User: The target is a DNA-binding protein, or possibly one domain of it: MATQAFDRTPQAPAESPDNKPYFDGCREGKLILGKCKDTGKVFHYPRHVSPFTLSNNVEFVEAKGTGEIYSWSVARGKEPFCVAYVKLDEGPIMLTNIIECDLDALACGQKVKVKFRATEGDGAPVPMFVLA

The starting design is a 65-residue minibinder: MFSKDELEIMFIGLRQAIIYAQQNEGKYDEEDIRRMHRGLLKILLLMMEAGFKDPMHQFLEFDFQ

Backbone model:
């Protein structure tokens, strides 16, 4: 039986100096990742310290915005929705939502692409994913 | 029923287990790692039901790479 994901306006994220690069990117429709310049490894969430070396030798890069469903779970009820981990083409596995979908037809490995959703008030938009 | 404190500790603990598994490639079945992520999603949903504000973004600081 098909269950369409409910179209809920997302809550505005808590913004701070620490996550400013991420949400500045979201306002430009860009999914920003961190890249450790010592190891070449890409990480989600962007920050000024590499999680691999603990150095500040990092840069910020724009993701393609494509990937695949790594894992997912559905909240059933009056306003059903999906929380998921998406493995980006760049490697990181990020926590997000899958939207605009039949919640009963989701599967690991399905291709997805980012769609930024406006949030409540003047908050930053947040990245969610649709089936590609 | 889990309390908020229990849910938070469960989330943190499982997330650390995932980080450890990712740092020890080849020692863990990929399906087990995927199930750990799925378990974390279920805990996240319980946290939302328990009234946590914005748990999706509260834990953005950890990298699963």
């Amino acid at each position: 039986m098909a269950t369409q994901a409910f179209d809920r306006t997302p809550q505005a994220p808590a913004e701070s100096p620490d996550n400013k690069p991420y949400f500045d990117g979201c306002r430009e429709g860009k999914l920003i990742l961190g890249k450790c310049k010592d190891t070449g490894k890409v990480f989600h969430y962007p920050r000024h310290v590499s999680p691999f070396t603990l150095s500040n030798n990092v840069e910020f890069v724009e993701a393609k915005g494509t990937g695949e469903i790594y894992s997912w779970s559905v909240a059933r009820g009056k306003e059903p929705f999906c929380v998921a981990y998406v493995k980006l083409d760049e490697g990181p596995i990020m926590l997000t939502n899958i939207i605009e979908c039949d919640l009963d037809a989701l599967a690991c490995g399905q291709k997805v692409k980012v769609k930024f959703r406006a949030t409540e008030g003047d908050g930053a938009p947040v990245p969610m994913f649709v089936l590609a | 029923m889990f309390s908020k404190d229990e849910l938070e500790i469960m989330f943190i603990g499982l997330r650390q287990a995932i980080i450890y598994a990712q740092q020890n490639e080849g020692k863990y079945d990929e399906e087990d790692i995927r199930r750990m992520h799925r378990g974390l999603l279920k805990i996240l949903l319980l946290m939302m039901e328990a009234g946590f504000k914005d748990p999706m973004h509260q834990f953005l600081e950890f990298d699963f790479q």

Where does it sit?

Expert: The structures are computed, so every effect on binding is a prediction rather than a measurement. The binder's second helix lies across target strands bearing Tyr70, Trp72, Val83, Tyr85 and Leu95. Its third helix and tail reach target loops around Pro13, Tyr45 and Phe52. This design is the first reference.

User: What does L41V/D54S do?

Expert: It is predicted to impair binding greatly. In helix 2, binder Leu41 rests against target residues 71–73 and 83–85. The shorter valine loses Ser71, and the binder shifts, perhaps because it fills this surface less well. Binder loop residue Asp54 only grazes the target, but its mutation may contribute.

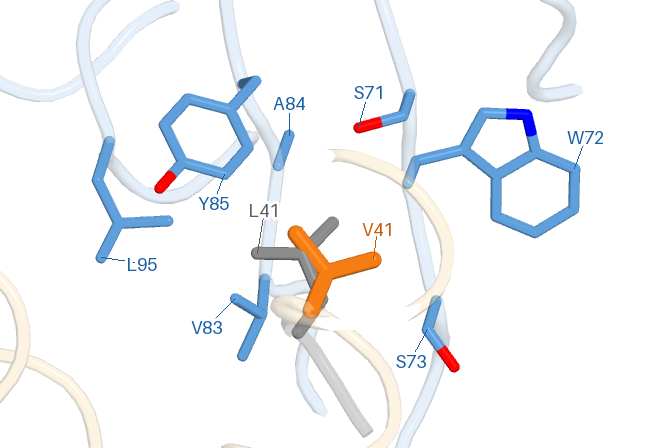
L41V near target Ser71, Trp72 and Tyr85, with the old side chain gray, the new one orange and target residues blue. Each close-up shows one of several predicted models, with close polar atoms joined by dashes; the description keeps to bonds found in a majority of the models.

User: And R34E/D54P?

Expert: The predicted loss is large. Binder Arg34, in helix 2, lies against target Tyr70 and hydrogen-bonds to its backbone. Glutamate cannot donate that bond and hardly reaches Tyr70. Binder Pro54 has no lasting contact, and the binder moves.

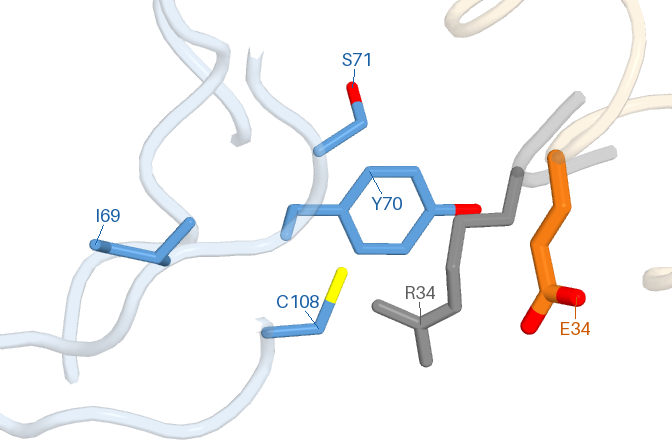
R34E beside target Tyr70 and Cys108.

User: What about Q22R/R38H/Q65N?

Expert: This variant is superior by the score and becomes the reference. In helix 1, binder Arg22 meets target Ile93, which glutamine only brushes. Binder His38 replaces a faint contact with a hydrogen bond to the target's Trp72 backbone and packing against Ser73. The binder's last residue trades target Phe52 and Pro92 for Phe43 and a bond to the His44 backbone. Any of these could be responsible.

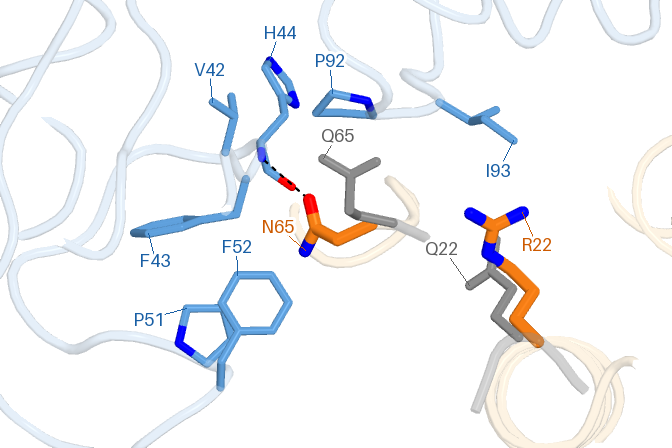
Q65N and Q22R with target Phe43, His44 and Ile93.

User: How does L45T/E61F fare?

Expert: It is predicted to improve binding, and both mutations join the reference. In the binder's tail, Glu61 merely skims target Arg47, whereas Phe61 nestles among Asn19, Tyr22, Phe23 and Tyr45, a largely aromatic patch that plausibly suits a ring. In helix 2, the smaller Thr45 keeps target Ser73, Val74 and Ala75 but gives up Phe81 and Val83. Binder Glu49 also gains a bond to the target's Arg76 backbone, and binder Asp63 a salt bridge with Arg47.

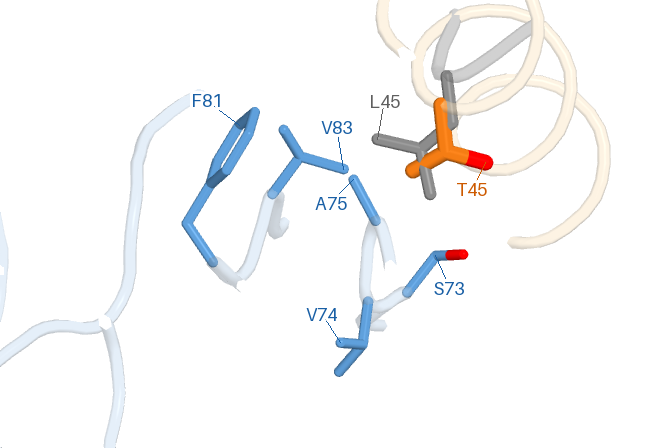
L45T beside target Ser73, Val74 and Ala75.

User: What happens with E30Q/F61L/D63E?

Expert: The predicted effect is negative. Binder Leu61 leaves the aromatic patch, while Glu63 exchanges the salt bridge for contact with target Tyr45 and Leu95. Those losses probably matter more than binder position 30, which stays marginal.

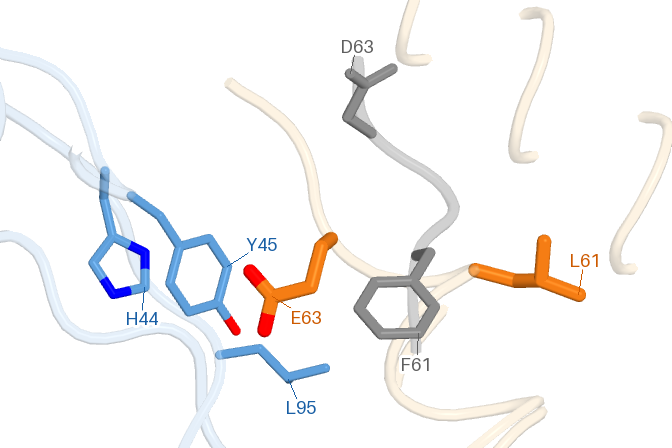
D63E and F61L near target Tyr45 and Leu95, with the old binder overlaid on the new pose.

User: And E30F/R34I?

Expert: It is far inferior by the score. Binder Phe30 finds no stable partner, and Ile34 lacks arginine's bond to the target's Tyr70 backbone and its contact with Cys108. Added hydrophobicity apparently does not replace that reach.

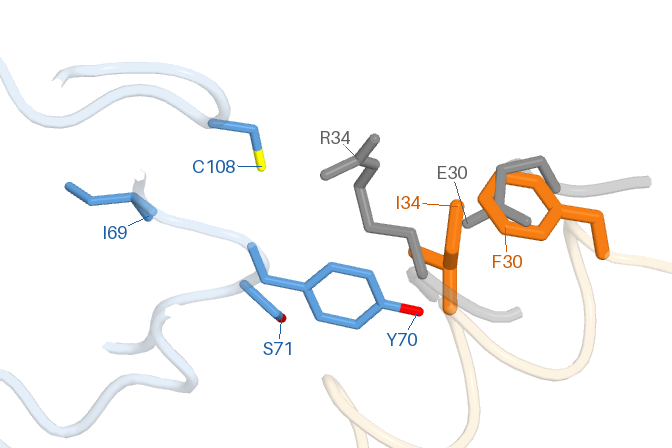
R34I and E30F near target Tyr70 and Cys108.

User: What about R34I/H38W?

Expert: Binding is predicted to suffer badly. Binder Ile34 touches target Tyr70 without a hydrogen bond. Binder Trp38 spreads over target Ser71, Trp72 and Cys108, but the bond from its own backbone to Ser71 disappears. The extra packing seems a poor exchange for these polar links.

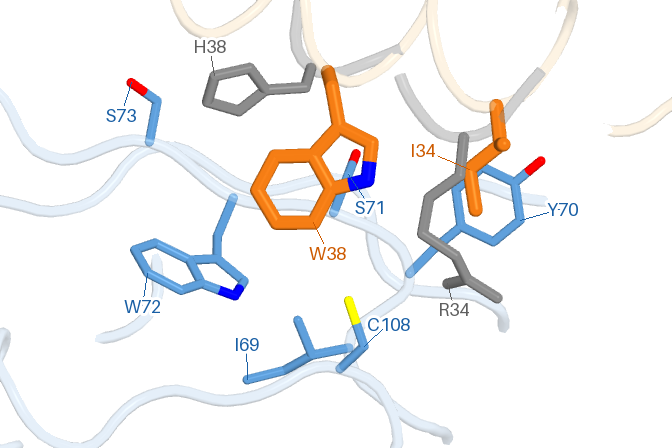
H38W and R34I with target Tyr70, Ser71 and Trp72.

User: What does T45Y/F59Y/N65Y give?

Expert: A large predicted loss. Binder Tyr45 reaches target Phe81 but leaves Ser73 and Val74, and the binder repositions, suggesting too much bulk. Binder Tyr65 loses asparagine's contacts, which in this reference are target Pro51 and Phe52. In helix 3, position 59 loses a faint touch on target Leu95.

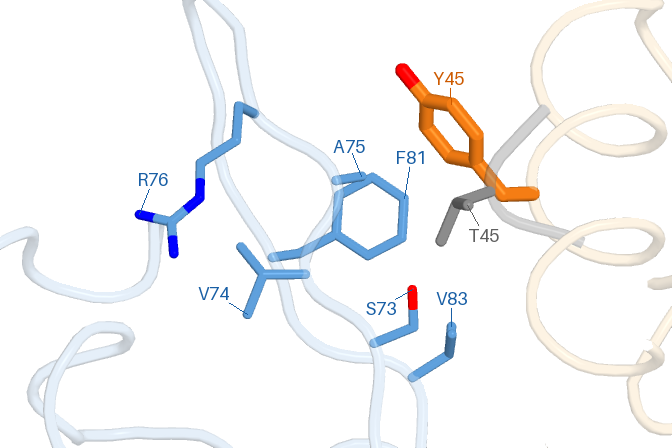
T45Y among target Ser73, Ala75 and Phe81.

User: How about R34M/E49Q?

Expert: The predicted effect is strongly negative. Binder Gln49 preserves glutamate's contacts with target Ala75 and Arg76, while Met34 lies against target Tyr70 without bonding to its backbone. That points toward the loss of arginine, although removing the charge at 49 could also matter.

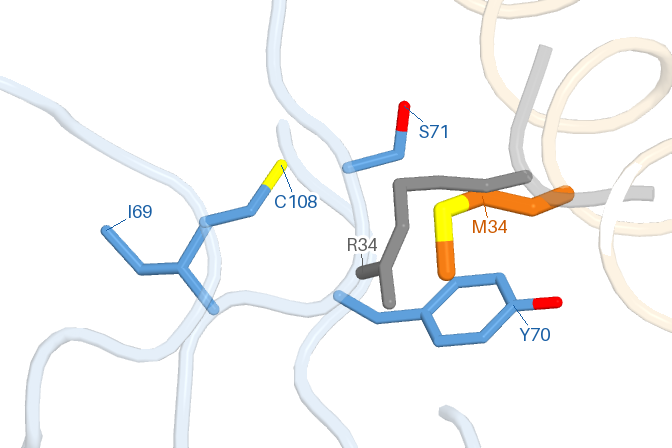
R34M beside target Tyr70 and Cys108.

User: And K42R/F61M?

Expert: This variant scores far below the reference. Binder position 42, in helix 2, only grazes target Ser73 with either residue. Binder Met61 fails to hold the aromatic patch, suggesting that a flexible hydrophobic chain is a poor substitute for the ring.

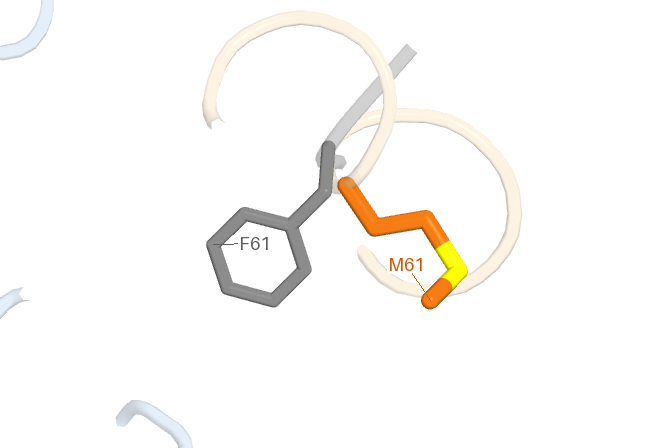
F61M with the old binder overlaid on the new pose and no target residue near enough to draw.

User: What happens with T45V/F59V?

Expert: It is predicted to impair binding severely. Binder Val45 matches threonine's size but lacks its hydroxyl, and contact with target Ser73 disappears, so polarity may matter here. However, binder Val59 also loses a light touch on target Leu95, and Phe61 slips from target Asn19 and Tyr22.

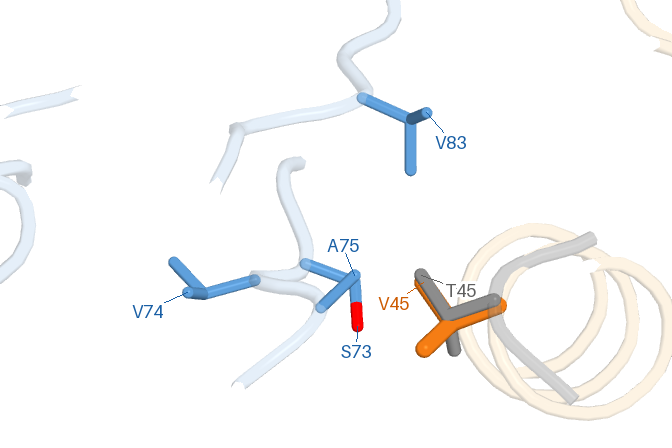
T45V beside target Ser73, Val74 and Ala75.

User: What about L41A/L44S?

Expert: It is inferior by the score. Binder Ala41 retains only target Trp72 and Val83 from leucine's broad footprint. One helical turn along, Ser44 touches target Val83 instead of Leu95. The binder settles differently, probably because both mutations remove hydrophobic bulk from the middle of the interface.

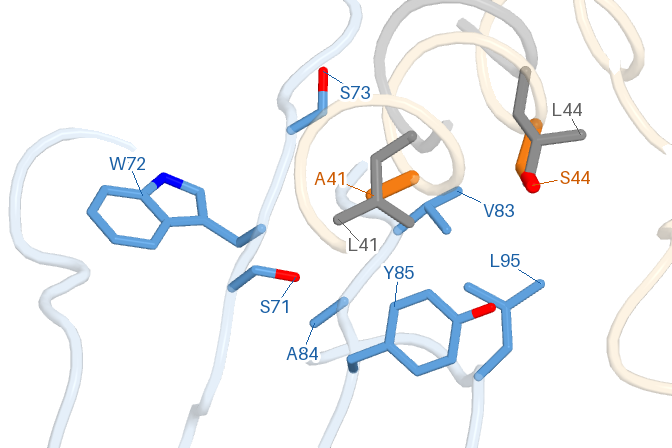
L41A and L44S with target Trp72, Val83 and Leu95.

User: And L41H/F61L?

Expert: A steep loss is predicted. Binder His41 forms hydrogen bonds to target Ser71 and Ser73 but loses Tyr85, and the binder is displaced. Binder Leu61 keeps only Tyr45 of the target's aromatic patch. The new bonds apparently cannot offset the lost packing.

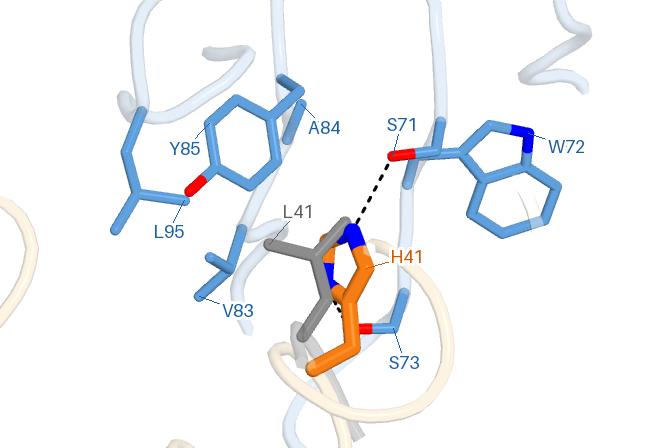
L41H among target Ser71, Ser73 and Tyr85.

User: How does R22M/M56G fare?

Expert: It is greatly inferior by the score. In helix 3, binder Met56 covers target Leu95, Thr96 and Asn97. Glycine removes those contacts and may loosen the helix. Binder Met22 loses arginine's weak contacts with target Tyr70 and Ile93, and the binder changes position.

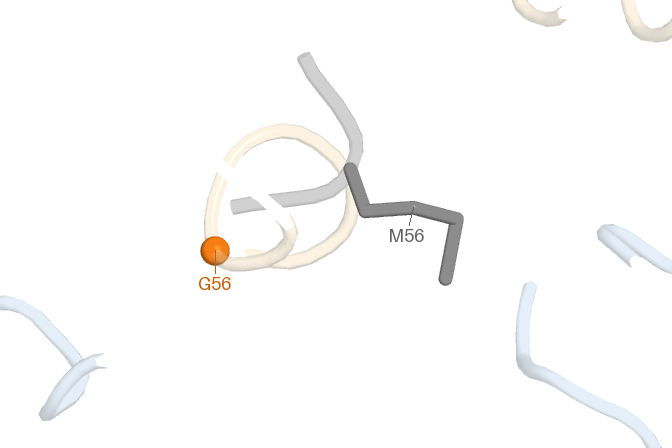
M56G with the old binder overlaid on the new pose and no target residue within drawing range.

User: What does H57Q/Q58K do?

Expert: It brings a predicted gain and becomes the reference. In helix 3, binder His57 leans on target Gln11 and Pro13. Gln57 keeps Pro13 and hydrogen-bonds to the backbone of Ala12 and Ala14. An amide can both donate and accept, which plausibly suits this loop. Binder position 58 has no steady contact either way, though an indirect contribution is possible.

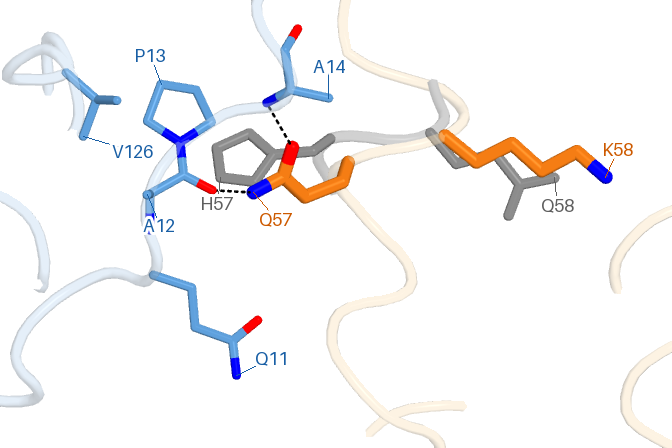
H57Q and Q58K with target Ala12, Pro13 and Ala14.

User: And L40H/D63S?

Expert: The predicted effect is sharply negative. In helix 2, His40 keeps leucine's contact with target Tyr85 and adds a hydrogen bond. Binder Ser63 bonds to target His44 but forfeits the Arg47 salt bridge, while binder Gln57 loses its backbone partners. These losses may outweigh the new bonds.

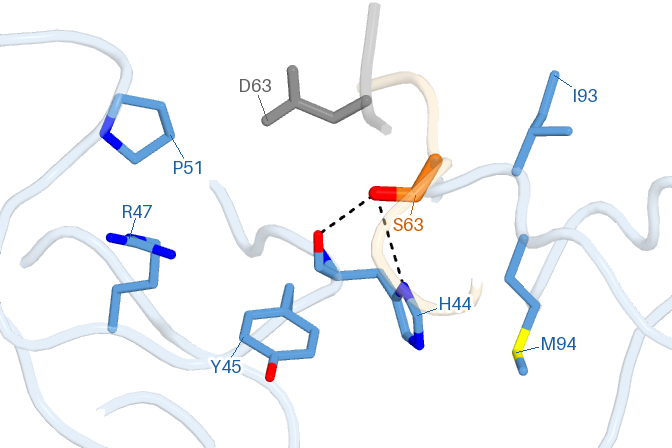
D63S near target His44, Tyr45 and Arg47.

User: Which design is best overall?

Expert: The one carrying Q22R/R38H/L45T/H57Q/Q58K/E61F/Q65N, which has a confidently modeled interface and is predicted to bind far better than the start: MFSKDELEIMFIGLRQAIIYARQNEGKYDEEDIRRMHHGLLKILTLMMEAGFKDPMQKFLFFDFN

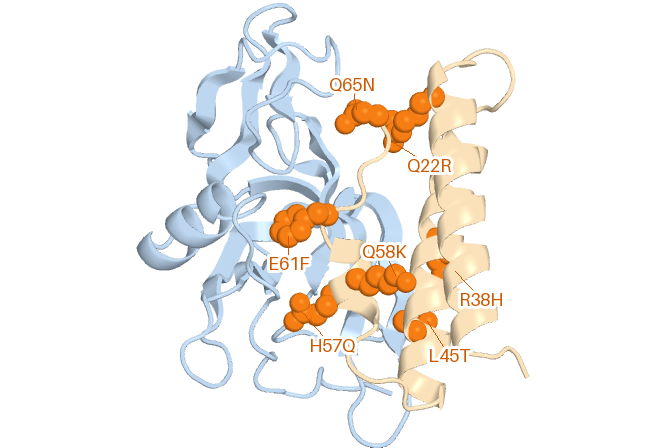
The final complex, with the target pale blue, the binder pale orange and side chains that differ from the start as orange spheres.

User: What does this target want from a binder?

Expert: Every variant combines mutations, so individual preferences are inferences. The predictions favor a hydrophobic center, with binder Leu41, Leu44, Met48 and Met56 covering the target strands, and an aromatic ring at binder position 61 against target Tyr22, Phe23 and Tyr45.

Around that center, they favor polar binder residues that can reach target backbone: His38 at Trp72, Glu49 at Arg76, and Gln57 at Ala12 and Ala14. Binder Arg34 is favored beside target Tyr70, although its hydrogen bond is absent from the final model. Binder Thr45 offers a small side chain that bonds to target Ser73 in that model, and binder Asp63 pairs with target Arg47.

On the binder, the predictions disfavor replacing Arg34 with acidic or hydrophobic residues, making Leu41 smaller or polar, putting tyrosine or valine at 45, stripping the side chain from 56, and removing the ring at 61. They also argue against adding hydrogen bonds at the expense of established packing or the salt bridge.